Scientist: How does a small protein cover a helical surface where oily and aromatic side chains lie among charged and polar groups, each needing a new partner once water is displaced? The target is a HigA family addiction module antitoxin from Micrococcales, possibly one domain of it, and the binder is a 78-residue minibinder.

The target sequence is: MNGFGITQNKLAVSIGVPPRRINEIVHGKRAITADTALRLGRYFGIDPQSWLNLQAHYELVLAEDRIAEKLAAITPLKVD

The starting design is: MSEEEKVSKKILKIFREEGKKFKKEYEKSDDPEKKKKGEAFEEAMNAAVDRFEKDGNPPKASLKLLEAFAEEYEKIIQ

Folding the sequences together gives this model.
């Protein structure tokens, strides 16, 4: 199991996905899909939306850092 | 400090904040089992984040904490 931790393999088997999928998600090579979020939610007894929210927040932080100057150049829409 | 390290520290802070939000949301429930899960979720997330802060090597990928979280959560839930 040198490419995968014991917990990753146990998690993959428990939710019925290939261990490579879990490993890729853990290493940021694969996004959590709705399918995976539902499986994780069932396994942990936790709302699947929580997994997707975590990923979305992470991705926003990364993107904001990457494009900070481009964002600053955008003039917000004026709302009367 | 490298740009990668700055991003990793932000990620750890986000995960602590998400753990707190999760607990607060579940505290609104009248179901004692849900409240217990919310407490366990936050505790497990904090323990997982603490592992990476202790090592001085914050995670470079958003969901590397999933593995650490699963280990800590299973300890708490039995």
């Amino acid at each position: 199991m040198n490419g995968f931790g014991i917990t990753q393999n146990k998690l993959a088997v428990s939710i019925g996905v290939p261990p490579r999928r879990i490993n890729e998600i853990v290493h940021g090579k694969r996004a959590i899909t709705a399918d995976t979020a539902l499986r994780l939610g069932r396994y942990f007894g936790i709302d699947p939306q929580s997994w997707l929210n975590l990923q979305a927040h992470y991705e926003l932080v990364l993107a904001e850092d990457r494009i900070a100057e481009k964002l600053a150049a955008i003039t917000p829409l004026k709302v009367d | 400090m490298s740009e990668e390290e700055k991003v990793s520290k932000k990620i750890l802070k986000i995960f602590r904040e998400e753990g707190k939000k999760f607990k607060k949301e579940y505290e609104k429930s009248d179901d004692p089992e849900k409240k217990k899960k919310g407490e366990a979720f936050e505790e497990a997330m904090n323990a997982a984040v603490d592992r990476f802060e202790k090592d001085g090597n914050p995670p470079k990928a958003s969901l590397k904490l999933l593995e650490a979280f699963a280990e800590e959560y299973e300890k708490i839930i039995q």

Colleague: All structures here are computed, as is the direction of each change in binding, and none is confirmed by measurement.

Scientist: What happens with p.Glu3Arg in the binder's first helix and p.Ala61Gly in its loop?

Colleague: The starting design cannot be placed reliably on the target, so the old contacts are unknown. The pair is predicted to be beneficial and becomes the current lead. Arg3 forms a salt bridge and a backbone hydrogen bond with target Asp65, while Gly61 grazes target Ile25 through Gly28 and Tyr58. Reversing the charge near an aspartate plausibly helps, but neither substitution is tested alone.

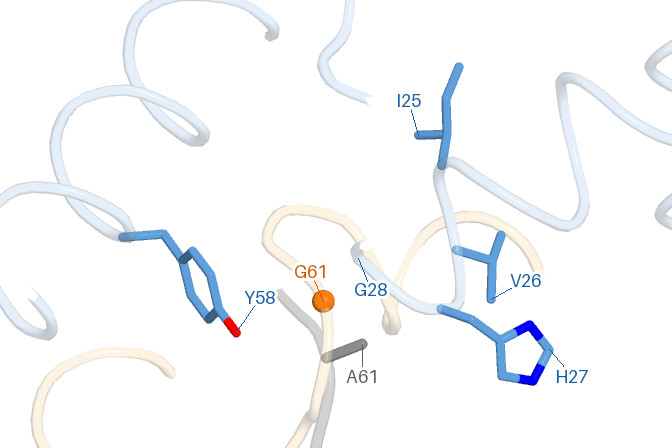
The p.Ala61Gly site is shown near target Ile25 through Gly28 and Tyr58, with old side chains gray, new ones orange and target residues blue in all close-ups. Dashes in these pictures mark polar contacts in a single prediction; the text follows the consensus of the predictions, so the two can differ.

Scientist: And p.Glu18Phe in the first helix with p.Phe69Ile in the third?

Colleague: Glu18 rests on target Leu54, and Phe69 on target Phe44 and Trp51. Predicted affinity falls, so the current lead stays. No dependable pose emerges, leaving no contacts to explain the loss.

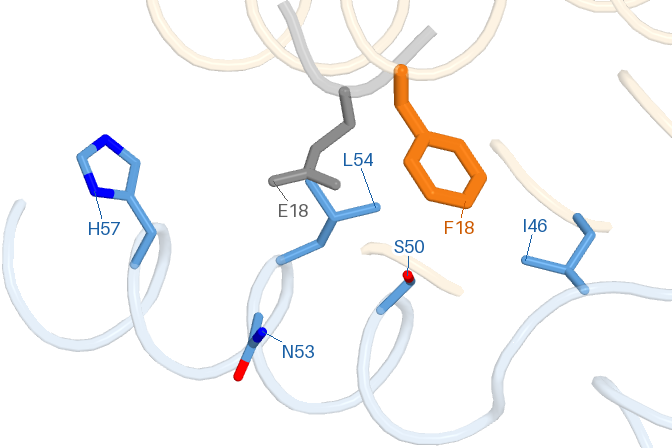
Here p.Glu18Phe appears with target Ser50, Asn53, Leu54 and His57.

Scientist: What about p.Phe15Tyr, in the first helix?

Colleague: Phe15 lies against target Leu54. The substitution is computed to be strongly favorable and is kept. Tyr15 preserves that packing, and binder Glu18 gains a hydrogen bond to target Asn53. The added hydroxyl has no evident target partner, so its benefit may be indirect.

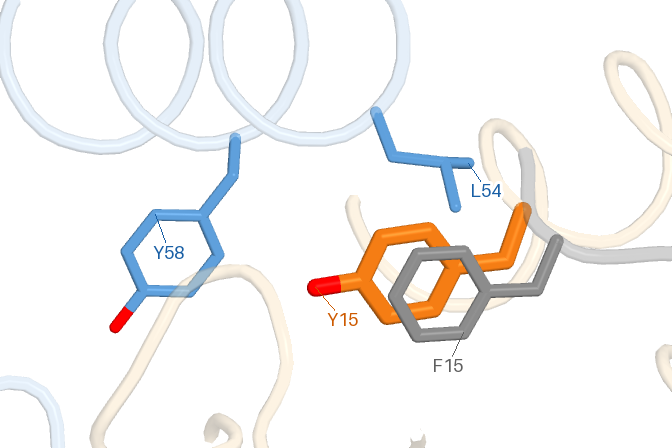
The p.Phe15Tyr site is drawn beside target Leu54 and Tyr58.

Scientist: How does p.Lys37Arg fare in the second helix?

Colleague: Lys37 touches target Gly45. Predicted affinity rises, and the arginine is carried forward. It holds that contact and adds a hydrogen bond to the backbone of target Phe44, probably because its broad guanidinium group reaches a carbonyl that lysine misses.

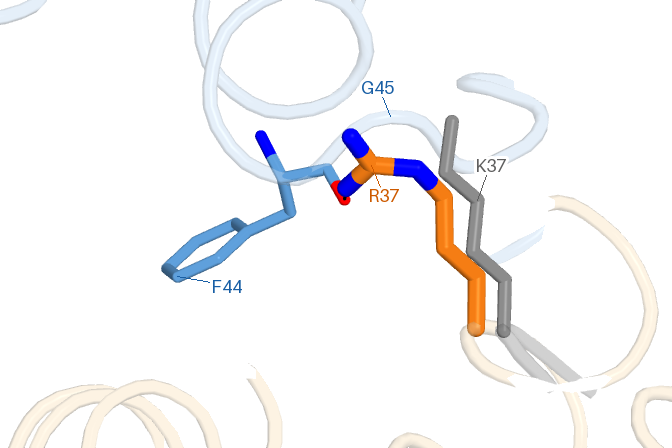
Target Phe44 and Gly45 are shown with p.Lys37Arg.

Scientist: What does p.Glu74Lys do in the third helix?

Colleague: Glu74 makes a salt bridge with target Lys10 and a hydrogen bond with target Tyr43. The reversal is predicted to be highly deleterious and is dropped. Both interactions vanish, and Lys74 sits close to target Lys10, where like charges presumably repel.

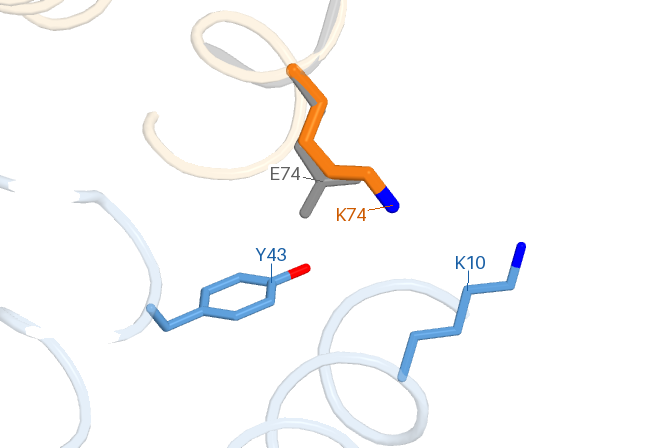
This view shows p.Glu74Lys with target Lys10 and Tyr43.

Scientist: And an uncharged residue there, p.Glu74Tyr?

Colleague: It replaces the same glutamate, paired with target Lys10 and Tyr43. Predicted affinity falls sharply, so Glu74 stays. Tyrosine touches both partners and still hydrogen bonds to Tyr43, but the salt bridge is gone, and binder Ala70 leaves target Phe44. Together, the two variants suggest that the negative charge matters.

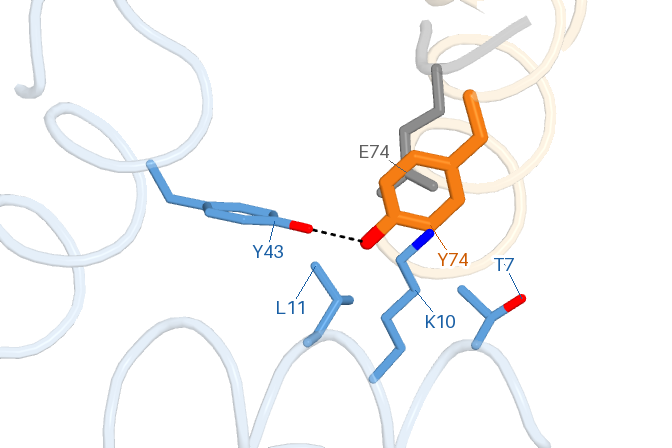
The p.Glu74Tyr site appears with target Thr7, Lys10, Leu11 and Tyr43.

Scientist: What about p.Ala70Ser, a helical turn away?

Colleague: Ala70 sits against target Phe44. The change is predicted to be neutral and is not adopted. Serine makes the same contact, so its small hydroxyl seems tolerated without adding anything.

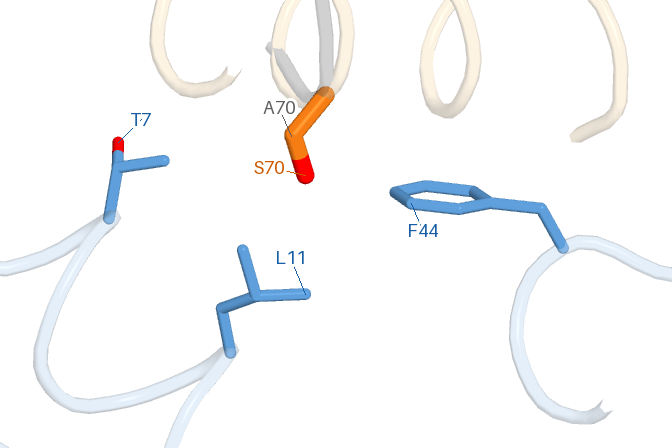
Target Thr7, Leu11 and Phe44 are drawn around p.Ala70Ser.

Scientist: In the loop, what comes of p.Lys60Leu with p.Leu63Ala?

Colleague: Lys60 shares a backbone hydrogen bond with target Gly28, while Leu63 nestles among target Ile25, Ile32, Trp51 and Leu54. The pair is computed to be very unfavorable and is discarded. The Leu60 backbone bonds to target Tyr58 instead, and binder Pro59 loses its bond there. Ala63 reaches only the two isoleucines. An underfilled hydrophobic pocket is a likely cause, though either substitution could contribute.

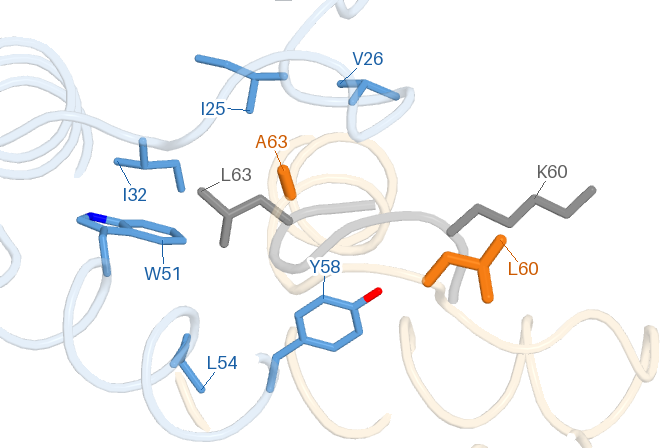
Both p.Leu63Ala and p.Lys60Leu are shown with target Ile25, Ile32, Trp51, Leu54 and Tyr58.

Scientist: And p.Leu63Thr by itself?

Colleague: Leu63 starts in that same pocket. Predicted affinity drops steeply, and leucine is retained. Thr63 touches both target isoleucines and hydrogen bonds to the Ile25 backbone, but misses Trp51 and Leu54. A new polar bond apparently cannot repay the lost nonpolar packing.

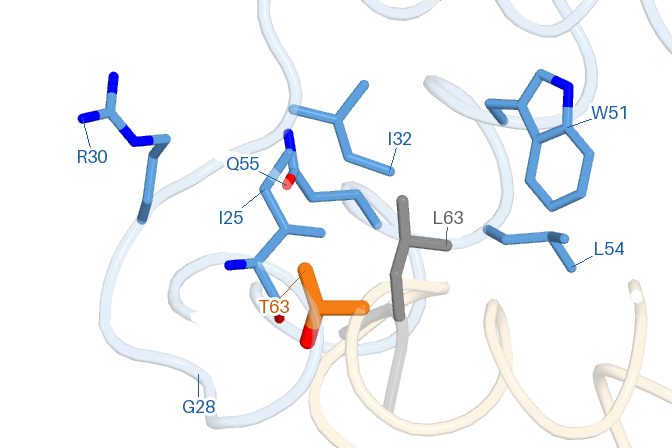
Here p.Leu63Thr appears among target Ile25, Ile32, Trp51 and Leu54.

Scientist: What happens with p.Glu18Ala?

Colleague: In the current lead, Glu18 lies against target Asn53 and Leu54. Shortening it is predicted to be severely deleterious, and the variant is set aside. The binder can no longer be positioned with confidence, which hints that this side chain helps anchor the first helix.

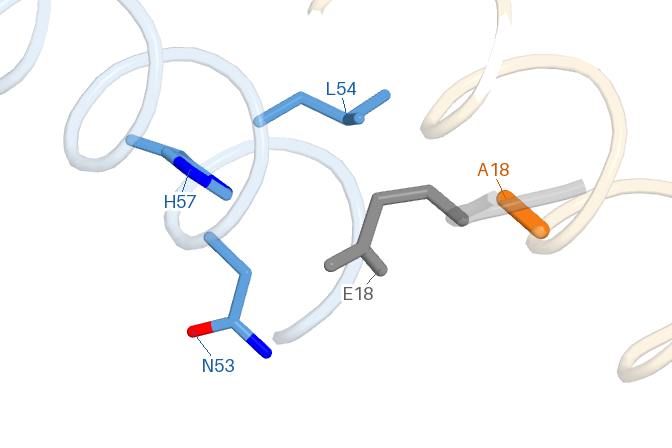
The p.Glu18Ala site is shown with target Asn53, Leu54 and His57.

Scientist: How about p.Val7Ala with p.Glu18Thr, both in that helix?

Colleague: Val7 contacts target Asp65, and Glu18 contacts target Asn53 and Leu54. Predicted affinity falls a long way, so neither is kept. Ala7 only brushes target Val61 and Leu62, while Thr18 retains just Leu54. The salt bridge from binder Lys10 to target Glu64 also disappears. The shorter side chains may loosen this helix's hold, but their shares cannot be separated.

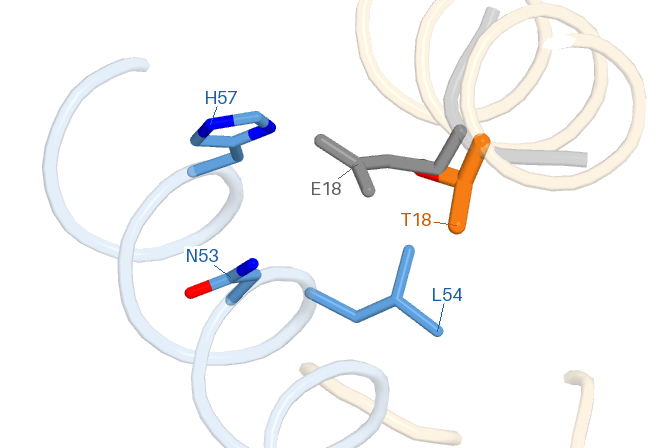
Target Asn53, Leu54 and His57 accompany p.Glu18Thr.

Scientist: What of p.Leu63Phe in the loop with p.Tyr73Phe in the third helix?

Colleague: Leu63 occupies its hydrophobic pocket, and Tyr73 leans on target Phe44 while hydrogen bonding to its backbone. The combination is computed to be strongly unfavorable, and the current lead stands. Phe63 keeps the pocket contacts and adds target Gln55, whereas Phe73 keeps the packing but loses the bond. The missing hydroxyl, crowding in the pocket, or both could be responsible.

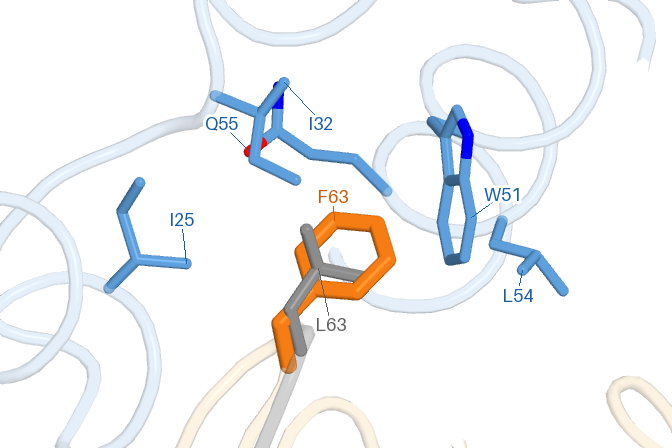
This view shows p.Leu63Phe with target Ile25, Ile32, Trp51, Leu54 and Gln55.

Scientist: And p.Glu67Tyr, in the third helix?

Colleague: Glu67 touches target Thr7 and Gln8, hydrogen bonding to the latter. The substitution is predicted to be highly deleterious and is rejected. Tyrosine bonds to both residues' backbones and reaches target Phe4, Leu11 and Val26. However, binder Arg37 and Glu71 lose their bonds to target Phe44 and Thr7, respectively. Accommodating the ring may shift the binder at a cost elsewhere.

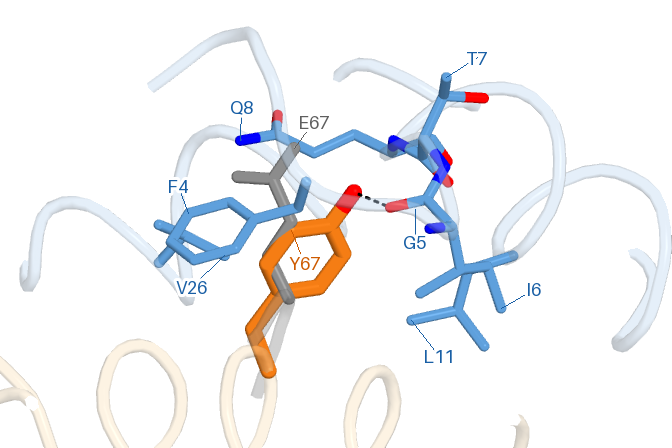
The p.Glu67Tyr site is drawn with target Phe4, Thr7, Gln8, Leu11 and Val26.

Scientist: What do p.Gly61Val and p.Ser62Leu do to the loop?

Colleague: The Gly61 backbone now hydrogen bonds to target Tyr58, and Ser62 touches target Gln55 and Tyr58. Predicted affinity falls greatly, so both are left behind. Val61 loses that bond and scarcely meets Tyr58. Binder Leu62 adds contact with target Leu54, while binder Leu63 loses it. Extra bulk may distort the loop, though neither substitution is isolated.

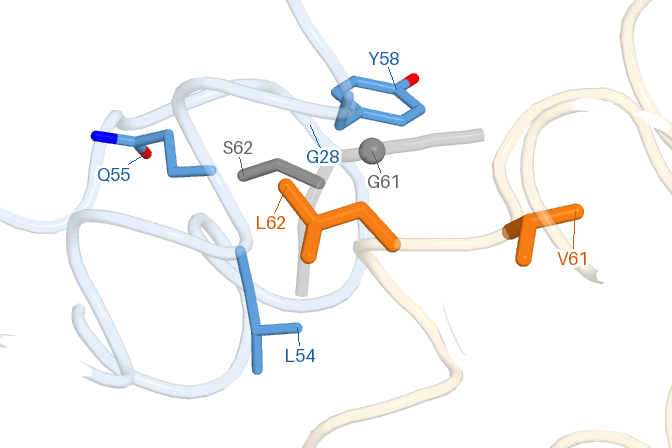
Both p.Ser62Leu and p.Gly61Val appear with target Gly28, Leu54, Gln55 and Tyr58.

Scientist: How does p.Ile14Leu fare in the first helix?

Colleague: Ile14 rests against target His57. The swap is computed to be favorable and joins the current lead. Leu14 keeps that contact, while binder Ile11 reaches target Leu62 and binder Glu18 gains a hydrogen bond to target Ser50. Moving the side chain's branch away from the backbone may let the helix settle better.

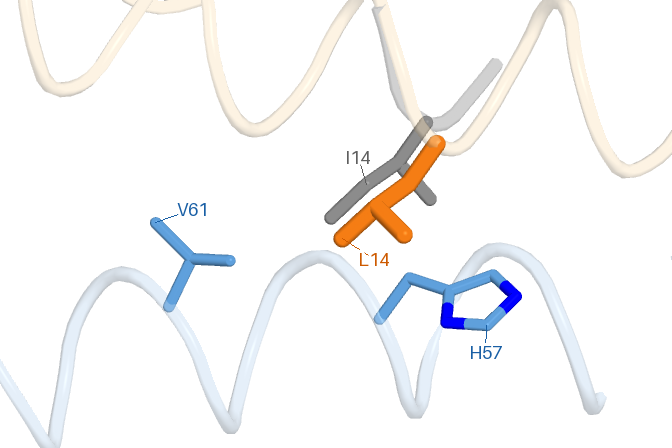
Target His57 and Val61 are shown beside p.Ile14Leu.

Scientist: What about p.Ser62Gly?

Colleague: Ser62 lies against target Gln55 and Tyr58. The change is predicted to be deleterious, so the current lead is unchanged. Glycine only skims those residues and target Leu54, suggesting that packing is lost without enough compensation.

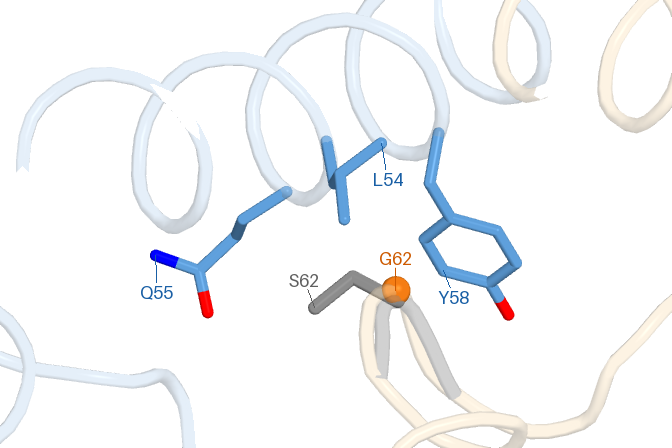
Here p.Ser62Gly is drawn with target Leu54, Gln55 and Tyr58.

Scientist: And p.Glu18Gln?

Colleague: Glu18 now hydrogen bonds to target Ser50 and Asn53 and touches Leu54. Predicted affinity falls sharply, and glutamate stays. Gln18 keeps only the Leu54 contact, and binder Tyr26 and Arg37 lose their bonds to the target backbone. Since glutamine is nearly the same size, the carboxylate itself seems important, perhaps as a stronger hydrogen bond acceptor.

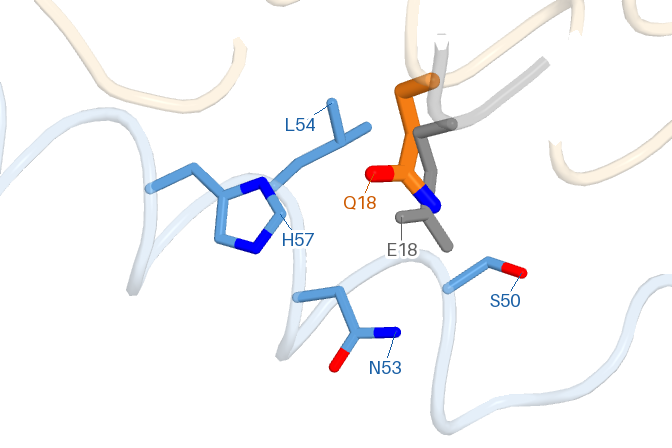
The p.Glu18Gln site appears with target Ser50, Asn53, Leu54 and His57.

Scientist: What follows from p.Leu66Val with p.Glu67Leu in the third helix?

Colleague: Leu66 fits against target Leu11, Val26, Leu40 and Trp51, while Glu67 touches target Thr7 and bonds to Gln8. This variant is computed to be very unfavorable and is dropped. Val66 reaches only Trp51, and Leu67 touches target Phe4, Gln8 and Val26 without a hydrogen bond. Lost packing and lost polar pairing could both contribute.

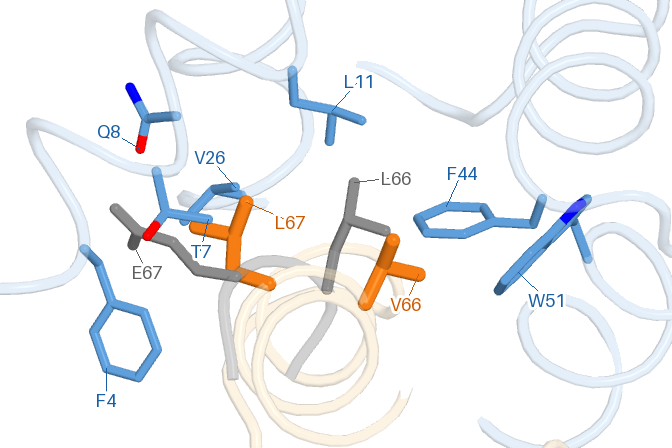
Both p.Glu67Leu and p.Leu66Val are shown with target Phe4, Gln8, Leu11, Val26 and Trp51.

Scientist: What about p.Ser62Gly together with p.Lys64Ser, where the third helix begins?

Colleague: Ser62 contacts target Gln55 and Tyr58, and Lys64 rests on target Val26. Predicted affinity rises, and both are kept. Gly62 again makes little contact, but Ser64 hydrogen bonds to the Val26 backbone. Binder Lys60 gains a backbone bond to target Tyr58, and binder Leu63 trades target Ile25 for Gln55. Because the glycine alone is computed to be unfavorable, Ser64 appears to make the difference, perhaps by reseating the loop. Whether it needs Gly62 is untested.

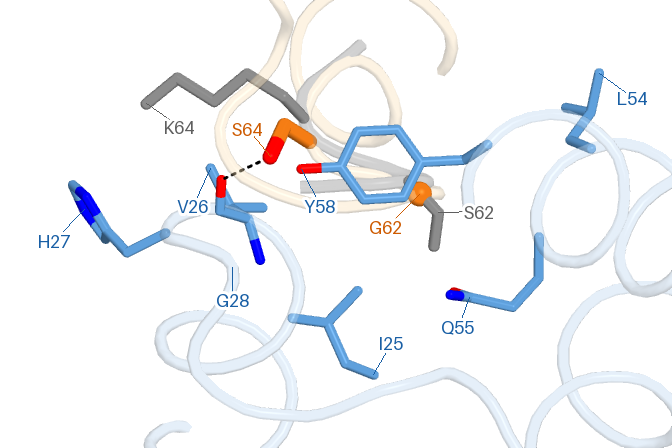
This view shows p.Lys64Ser and p.Ser62Gly with target Ile25, Val26, Leu54, Gln55 and Tyr58.

Scientist: Which design comes out best overall?

Colleague: That one, with predicted affinity far above the starting design's and a confidently modelled interface. It carries p.Glu3Arg, p.Ile14Leu, p.Phe15Tyr, p.Lys37Arg, p.Ala61Gly, p.Ser62Gly and p.Lys64Ser.

Its sequence is: MSREEKVSKKILKLYREEGKKFKKEYEKSDDPEKKKRGEAFEEAMNAAVDRFEKDGNPPKGGLSLLEAFAEEYEKIIQ

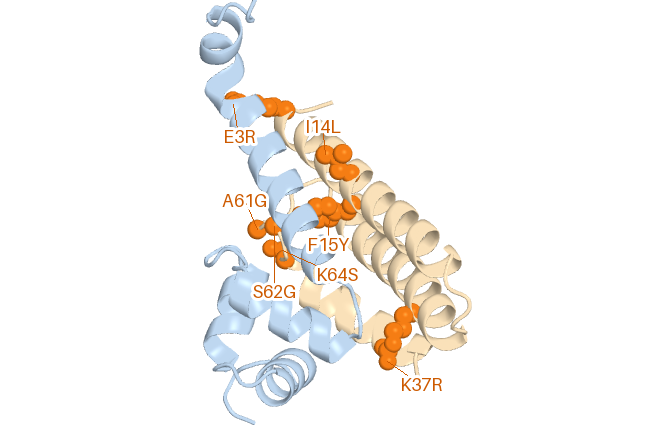
The whole final complex shows the target in pale blue and the binder in pale orange, with side chains that differ from the start as orange spheres.

Scientist: So what does this target want from a binder?

Colleague: The predictions favor a hydrophobic center, with binder Leu63, Leu66 and Phe69 around target Trp51, supported by Tyr15 on target Leu54 and Leu14 on target His57. Around it they favor matched polar partners, especially three binder glutamates: Glu18 for target Ser50 and Asn53, Glu67 for target Gln8, and Glu74 for target Lys10 and Tyr43. Binder Arg3 pairs with target Asp65, while binder Arg37, Ser64 and Tyr73 offer hydrogen bonds to the target backbone. The favored loop has small residues at binder positions 61 and 62, with Gly62 supported only alongside Ser64.

The predictions argue against replacing those glutamates, shrinking the central leucines or crowding the loop. They also caution against buying new local contacts with a bulky side chain when established ones are lost elsewhere.